# Nanobody edits against UPF0235 protein PUV_11520

The target is UPF0235 protein PUV_11520 from Parachlamydia.

Target sequence: MTLSQTTLAIKVIPNASRNAILGWENDELKMYIASVPEKGKANEAVIKFLAKFLGLRKQQIQIIRGETNRHKILQIEGIDKTKLIDYINKNMG

Starting nanobody, numbered sequentially: QLQLVESGGGLVQAGGSMRLSCAASRNVEDFAMGWHRQAPGKQRELVAKIHLGITKYADSVKGRFTISRDNTKNTVYLQMNSLKVEDTAVYYCAAQESVDSGDYWGQGTQVTVSS

Folding the sequences together gives this model.
């Protein structure tokens, strides 16, 4: 049984026309989120998008820091950091 | 449980164009889809990927190749323009369901670019 938990630093650009992963900036994953800048709406959209992008369940992804900040730390259950980063790098533009 | 079948390969002159297709046996809308190629004596390399509308290309093919998909046909395409002799390879379709899954691979289709 794998109990690994990995953190991921992100920078969220809300109110975008589409969801997208833009690349790494200062060790943060920069992303567009197509949601109004209301903090509850944007956070829900971030979790939904990343779950779909990674093929994980939404319950595996939690915001553990920066709930009201565009700079957030996510905790992602059940995946090691190397595998997560490799998958992101393979599938971002 | 998922089958991928490539088609569209063959012989083409340098400077020409060719379109590869990858037909999936079921819906792959949420899969990360890609094309890889393997030239004789070389390791298989990524050519292009598409996932949730996000595309990525190898530097050697940027501006010449375009990956696309038609989810109503469960098909992924690779449009190859301005072909070069060094593009000669077996081209493989690949699919990955999640960060945690292995890859599904097609059988490959030969592309030969002649001068």
């Amino acid at each position: 049984m794998t109990l690994s938990q990995t953190t991921l630093a992100i920078k969220v650009i809300p109110n975008a026309s589409r969801n997208a992963i833009l690349g790494w900036e200062n060790d943060e994953l920069k992303m567009y989120i197509a949601s109004v800048p209301e903090k509850g709406k944007a956070n829900e959209a971030v979790i939904k998008f990343l779950a779909k992008f990674l093929g994980l369940r939404k319950q595996q992804i939690q915001i553990i820091r920066g709930e009201t900040n565009r700079h957030k730390i996510l905790q992602i259950e059940g995946i090691d950091k190397t595998k997560l980063i490799d998958y992101i790098n393979k599938n971002m533009g | 449980q998922l089958q991928l079948v490539e088609s569209g390969g063959g012989l083409v002159q340098a400077g020409g164009s060719m379109r590869l297709s990858c037909a999936a046996s079921r819906n792959v809308e949420d899969f990360a889809m890609g094309w890889h190629r393997q030239a004789p004596g070389k390791q298989r390399e990524l050519v292009a990927k598409i996932h949730l509308g996000i595309t990525k290309y190898a530097d050697s093919v940027k501006g010449r190749f375009t990956i696309s998909r038609d989810n109503t046909k469960n098909t992924v395409y690779l449009q190859m323009n301005s072909l070069k002799v060094e593009d000669t390879a077996v081209y493989y379709c690949a699919a990955q369901e999640s960060v945690d899954s292995g890859d599904y691979w097609g059988q490959g289709t030969q592309v030969t670019v002649s001068s």

All structures and outcomes below are computed predictions that have not been verified by experiment.

## V99I

Val99, in the binder's CDR3, shares a backbone hydrogen bond with target Leu54 and rests against target Leu54, Leu56, Ile79, Lys83 and Tyr87. V99I is predicted to be beneficial. Isoleucine keeps these contacts and also reaches target Leu84, so its extra carbon probably fills this largely hydrophobic pocket better. The variant becomes the parent sequence, the baseline that only a beneficial round replaces.

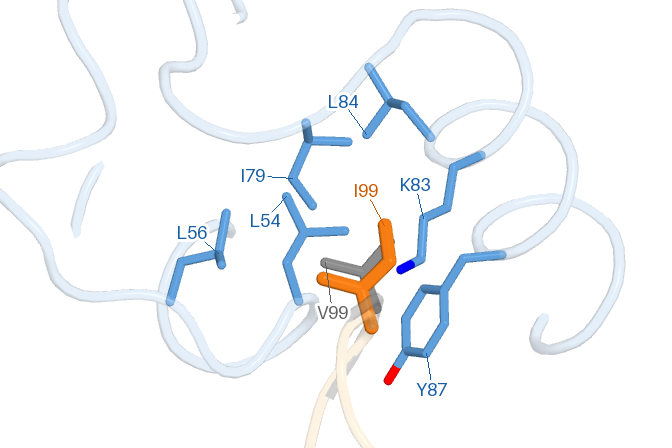
V99I among target Leu54, Ile79, Leu84 and Tyr87, with the old side chain gray, the new orange and target residues blue. Throughout, dashed lines are the polar contacts of just the one model drawn; the text goes by what most predictions agree on, which may be fewer bonds.

## D30K+S98R

Asp30 in CDR1 forms a salt bridge with target Lys52, while Ser98 in CDR3 touches target Gly55. The pair is predicted to be beneficial and is carried forward. Lys30 has no stable partner and Arg98 still meets Gly55, so the contacts do not explain the gain.

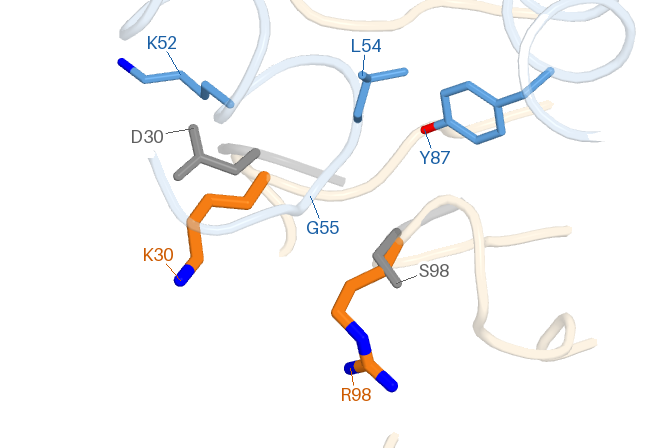
D30K+S98R with target Lys52 and Gly55.

## H51L+I54T

In CDR2, His51 lies against target Phe53 and hydrogen-bonds to its backbone, while Ile54 touches target Ile21, Phe53 and Met92. These edits are predicted to be strongly deleterious. Leu51 meets target Phe53, Tyr87 and Asn91 without that bond, and Thr54 trades Phe53 for a bond to the Ile21 backbone. A looser hold on Phe53 may be responsible.

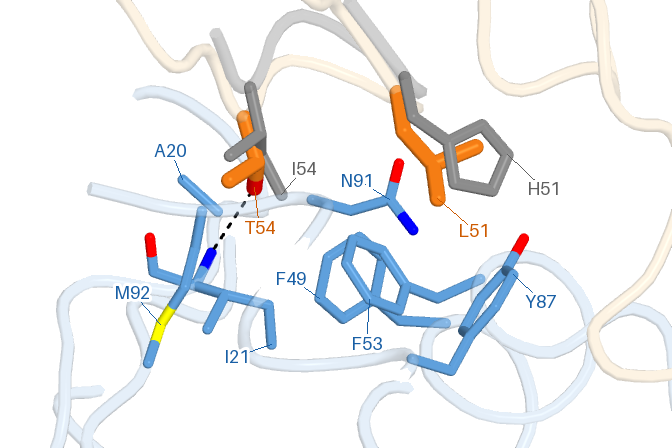
H51L+I54T with target Ile21, Phe53 and Met92.

## R98S

Binder Arg98, beside target Gly55, returns to serine. The reversal is predicted to be deleterious, although the Gly55 contact persists and binder Asp100 regains a salt bridge with target Lys83. Arginine is thus favored in this background, for no reason evident in the contacts.

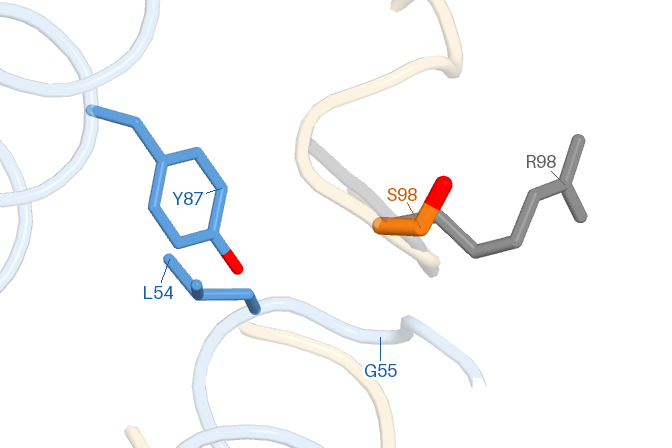
R98S beside target Leu54, Gly55 and Tyr87.

## H51F+K56T+R98N

Lys56 in CDR2 hydrogen-bonds to the backbone of target Asn89 and lies along target Lys90, Met92 and Gly93. Binder His51 and Arg98 touch target Phe53 and Gly55, respectively. Replacing all three is predicted to be strongly deleterious, leaving no reliable binding geometry. Losing two side-chain bonds to the target backbone could contribute.

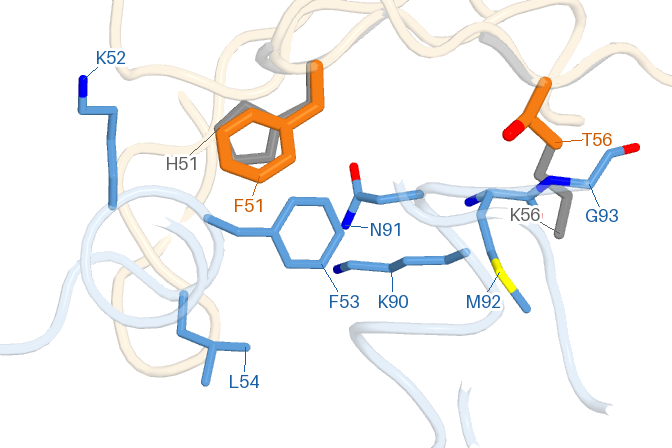
H51F and K56T overlaid on the parent pose, near target Phe53, Lys90 and Met92.

## I54T+K56N+R98S

This round alters binder Ile54 at target Phe53, Lys56 at target Asn89 and Arg98 at target Gly55. It is predicted to be deleterious. Asn56 bonds to the target backbone at Asn89, Lys90 and Met92, and Thr54 at Ile21. These bonds apparently cannot offset losing Arg98 and the packing of Ile54 against Phe53.

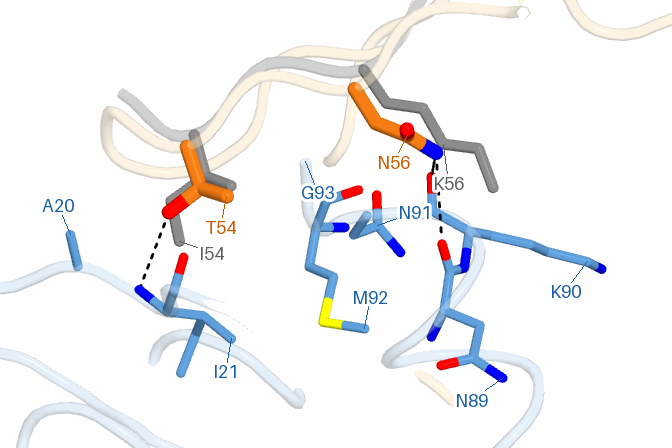
I54T and K56N with target Ile21, Asn89 and Met92.

## I54M+D100L

Binder Ile54 sits against target Ile21, Phe53 and Met92, whereas Asp100 in CDR3 only grazes target Lys83. The combination is predicted to be neutral and is not kept. Met54 exchanges Met92 for target Ala20 and Phe49, and Leu100 meets target Ile79 and Lys83, yet the added packing brings no clear advantage.

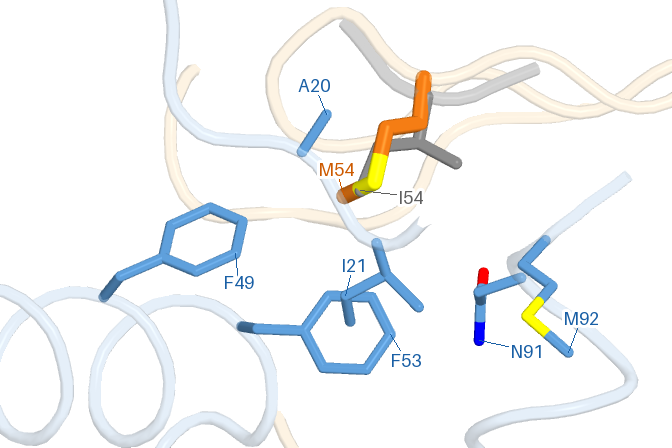
I54M among target Ala20, Ile21, Phe49 and Phe53.

## K49N+K56L+I99Q

Lys49 in CDR2 hydrogen-bonds to target Asn91, near the like charge of target Lys90. Binder Lys56 bonds to target Asn89, and Ile99 fills the pocket at target Leu84. Together the edits are predicted to be strongly deleterious, and the nanobody cannot be confidently placed. Burying polar glutamine may be costly, as may losing the lysines' bonds.

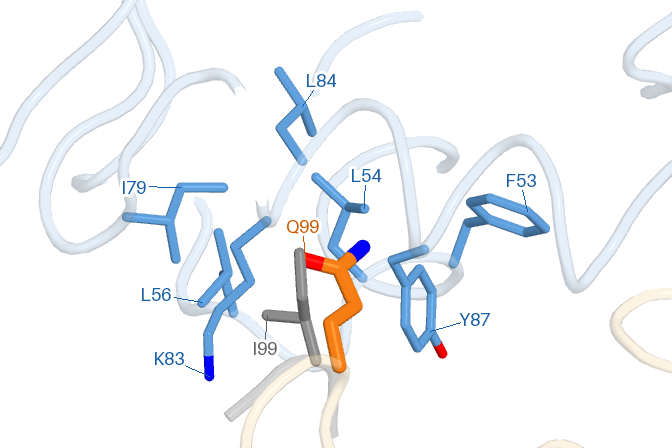
I99Q overlaid on the parent pose, among target Leu54, Ile79 and Leu84.

## Q96W

Gln96 in CDR3 leans on target Tyr87 and hydrogen-bonds to target Lys90. Tryptophan here is predicted to be strongly deleterious, with no dependable complex. Its bulky ring probably fits poorly and cannot accept a hydrogen bond as the amide does.

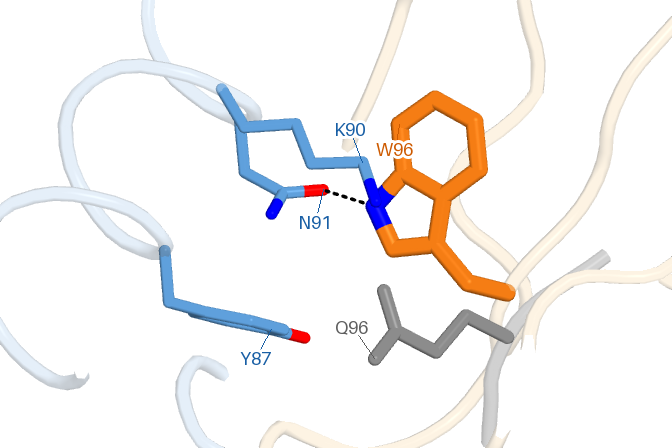
Q96W with target Tyr87, Lys90 and Asn91.

## I54F+D100F

Phenylalanine replaces both binder Ile54, against target Ile21, Phe53 and Met92, and Asp100, at the edge of target Lys83. The result is predicted to be strongly deleterious. No convincing pose emerges, perhaps because rigid rings fit less readily than the flexible methionine and leucine tolerated earlier.

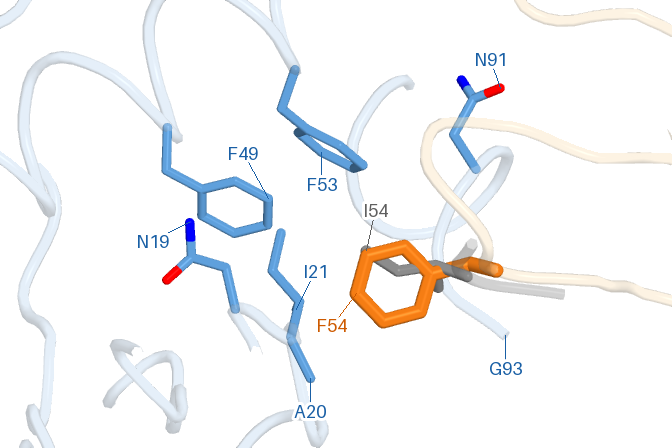
I54F near target Ile21, Phe49 and Phe53.

## A32Y+T55I

Ala32 in CDR1 brushes target Tyr87 and Asn91, and Thr55 in CDR2 skims target Met92 and Gly93. Enlarging both is predicted to be strongly deleterious and leaves the binding mode uncertain. Light contact need not mean spare room, and crowding is a plausible cause.

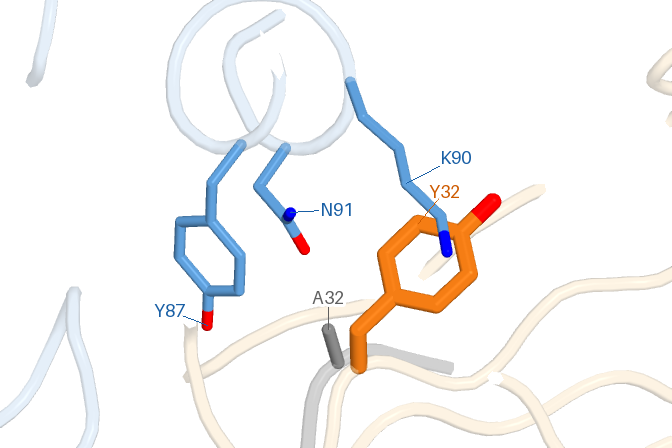
A32Y beside target Tyr87, Lys90 and Asn91.

## I54M+R98S+D100L

Binder Ile54 touches target Ile21, Phe53 and Met92, Arg98 meets target Gly55, and Asp100 scarcely reaches target Lys83. This combination is predicted to be beneficial and becomes the parent sequence. Met54 contacts target Ala20, Ile21 and Phe53, Ser98 retains Gly55, and Leu100 covers target Leu56 and Ile79.

Since R98S alone is deleterious and I54M+D100L neutral, the predicted effects are not additive. Serine may let CDR3 seat Leu100 better on the hydrophobic surface.

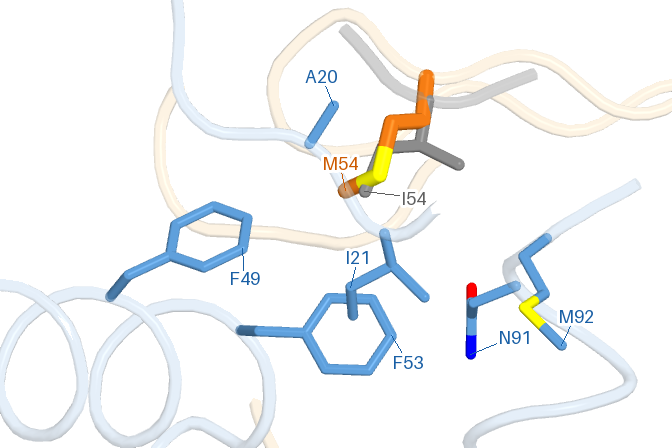
I54M with target Ala20, Ile21 and Phe53.

## Q96P

Proline replaces binder Gln96, the partner of target Tyr87 and Lys90. The edit is predicted to be strongly deleterious, with no trustworthy bound arrangement. Proline lacks the side-chain amide and may also distort CDR3.

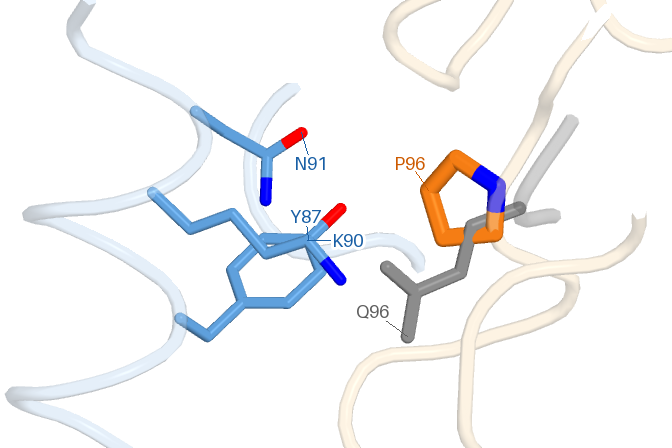
Q96P near target Tyr87 and Lys90.

## M54R+S98N

Binder Met54 rests on target Ala20, Ile21 and Phe53, and Ser98 on target Gly55. Changing both is predicted to be strongly deleterious. Asn98 keeps Gly55, but Arg54 leaves the hydrophobic patch and bonds to the backbone of target Asn19, near target Arg18. Binder His51 also loses its hydrogen bond. Lost packing and repulsion between the arginines probably contribute.

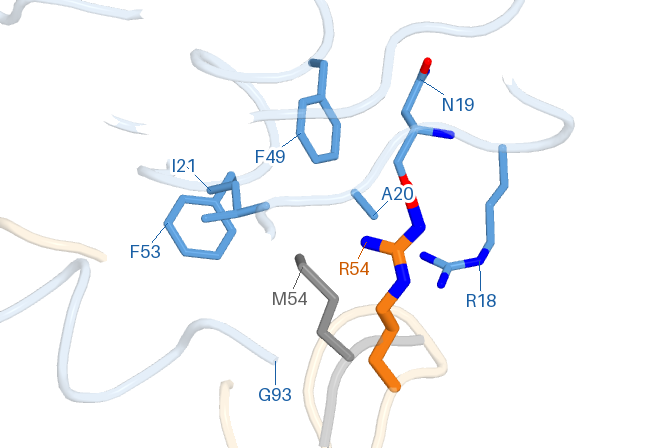
M54R with target Arg18, Asn19 and Phe53.

## A32H+M54F+S98H

Rings replace binder Ala32 near target Tyr87, Met54 on target Phe53 and Ser98 on target Gly55. The set is predicted to be strongly deleterious, and its placement is unresolved. Crowding at position 32 or 54 would fit earlier rounds, though neither edit is isolated.

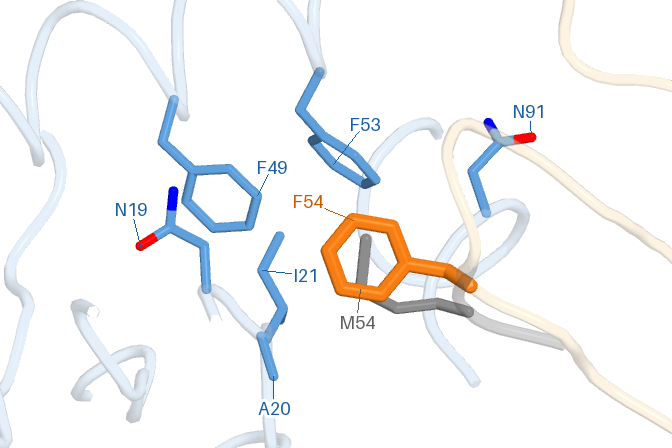
M54F among target Ala20, Ile21 and Phe53.

## H51L+S98N+I99V

Binder His51 bonds to target Phe53, Ser98 touches target Gly55, and Ile99 reaches target Leu84. This round is predicted to be deleterious. Asn98 keeps its contact, but Leu51 packs without the hydrogen bond and Val99 loses target Lys83 and Leu84. Both losses plausibly matter, the latter echoing the first round.

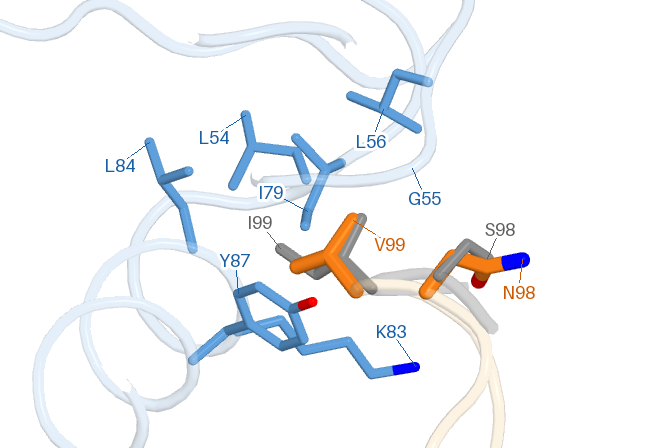
S98N and I99V with target Gly55, Lys83 and Leu84.

## A32H+K49L+H51M

Binder Ala32 and Lys49 both border target Asn91, while His51 bonds to target Phe53. Editing the three is predicted to be strongly deleterious, giving no well-defined complex. Methionine cannot donate histidine's hydrogen bond, which is one possible cause.

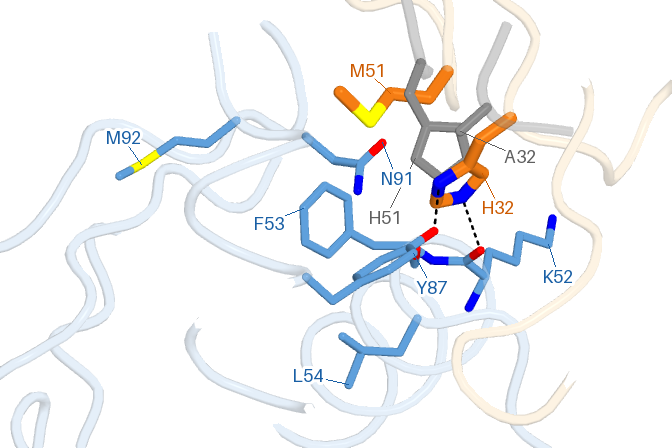
A32H and H51M near target Phe53, Tyr87 and Asn91.

## L52W+M54W+K56H

Leu52 in CDR2 contacts target Phe49, Lys52 and Phe53. Binder Met54 covers target Ala20, Ile21 and Phe53, and Lys56 bonds to target Asn89. These edits are predicted to be strongly deleterious. Trp52 retains only target Lys52, bonding to its backbone, Trp54 meets target Phe49 and Phe53, and His56 merely grazes target Met92 and Gly93. Binder His51 loses its bond too, suggesting that the larger rings displace CDR2.

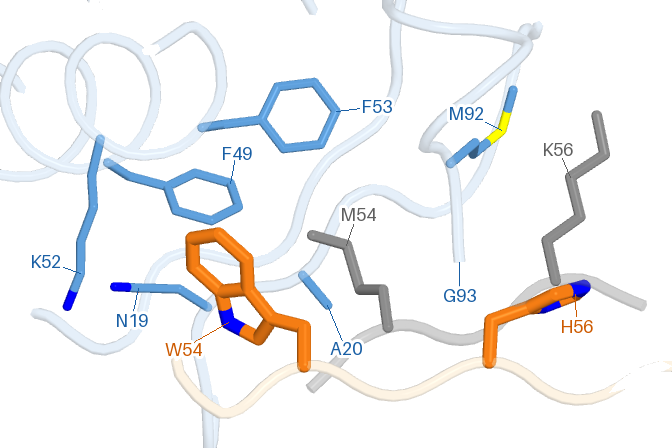
M54W and K56H with target Phe49, Phe53 and Met92.

## The resulting design and the target's preferences

The best design carries D30K+I54M+V99I+D100L. Together these edits are predicted to be strongly beneficial relative to the start, with a confidently modelled interface.

Final sequence: QLQLVESGGGLVQAGGSMRLSCAASRNVEKFAMGWHRQAPGKQRELVAKIHLGMTKYADSVKGRFTISRDNTKNTVYLQMNSLKVEDTAVYYCAAQESILSGDYWGQGTQVTVSS

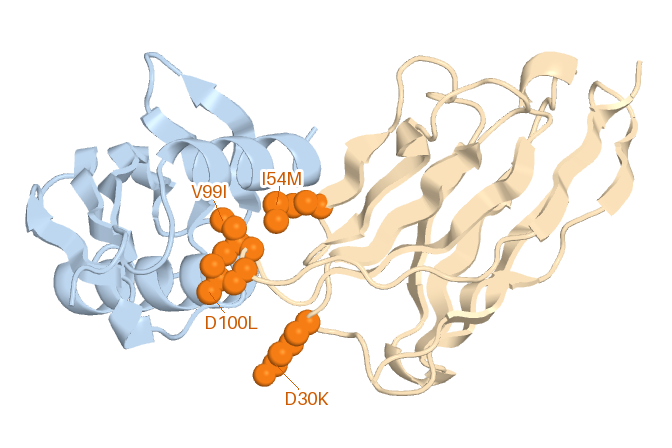
The final complex, with the target pale blue, the binder pale orange and side chains that differ from the start as orange spheres.

The predictions favor aliphatic side chains on two hydrophobic areas. In CDR3, Ile99 fills the pocket reaching target Leu84, and Leu100 covers target Leu56 and Ile79. In CDR2, Leu52 and Met54 pack around target Phe53. Position 98 depends on context: arginine is preferred with binder Ile54 and Asp100, but serine with Met54 and Leu100. The salt bridge at binder position 30 appears dispensable.

Around this packing, the predictions favor keeping binder Lys49 and the hydrogen bonds from His51, Lys56 and Gln96 to target Phe53, Asn89 and Lys90, respectively, although of these only Gln96 is edited alone. They disfavor variants with rings at binder position 32, aromatic, polar or charged residues at 54, or a smaller or polar residue at 99, with most of that evidence coming from combined edits.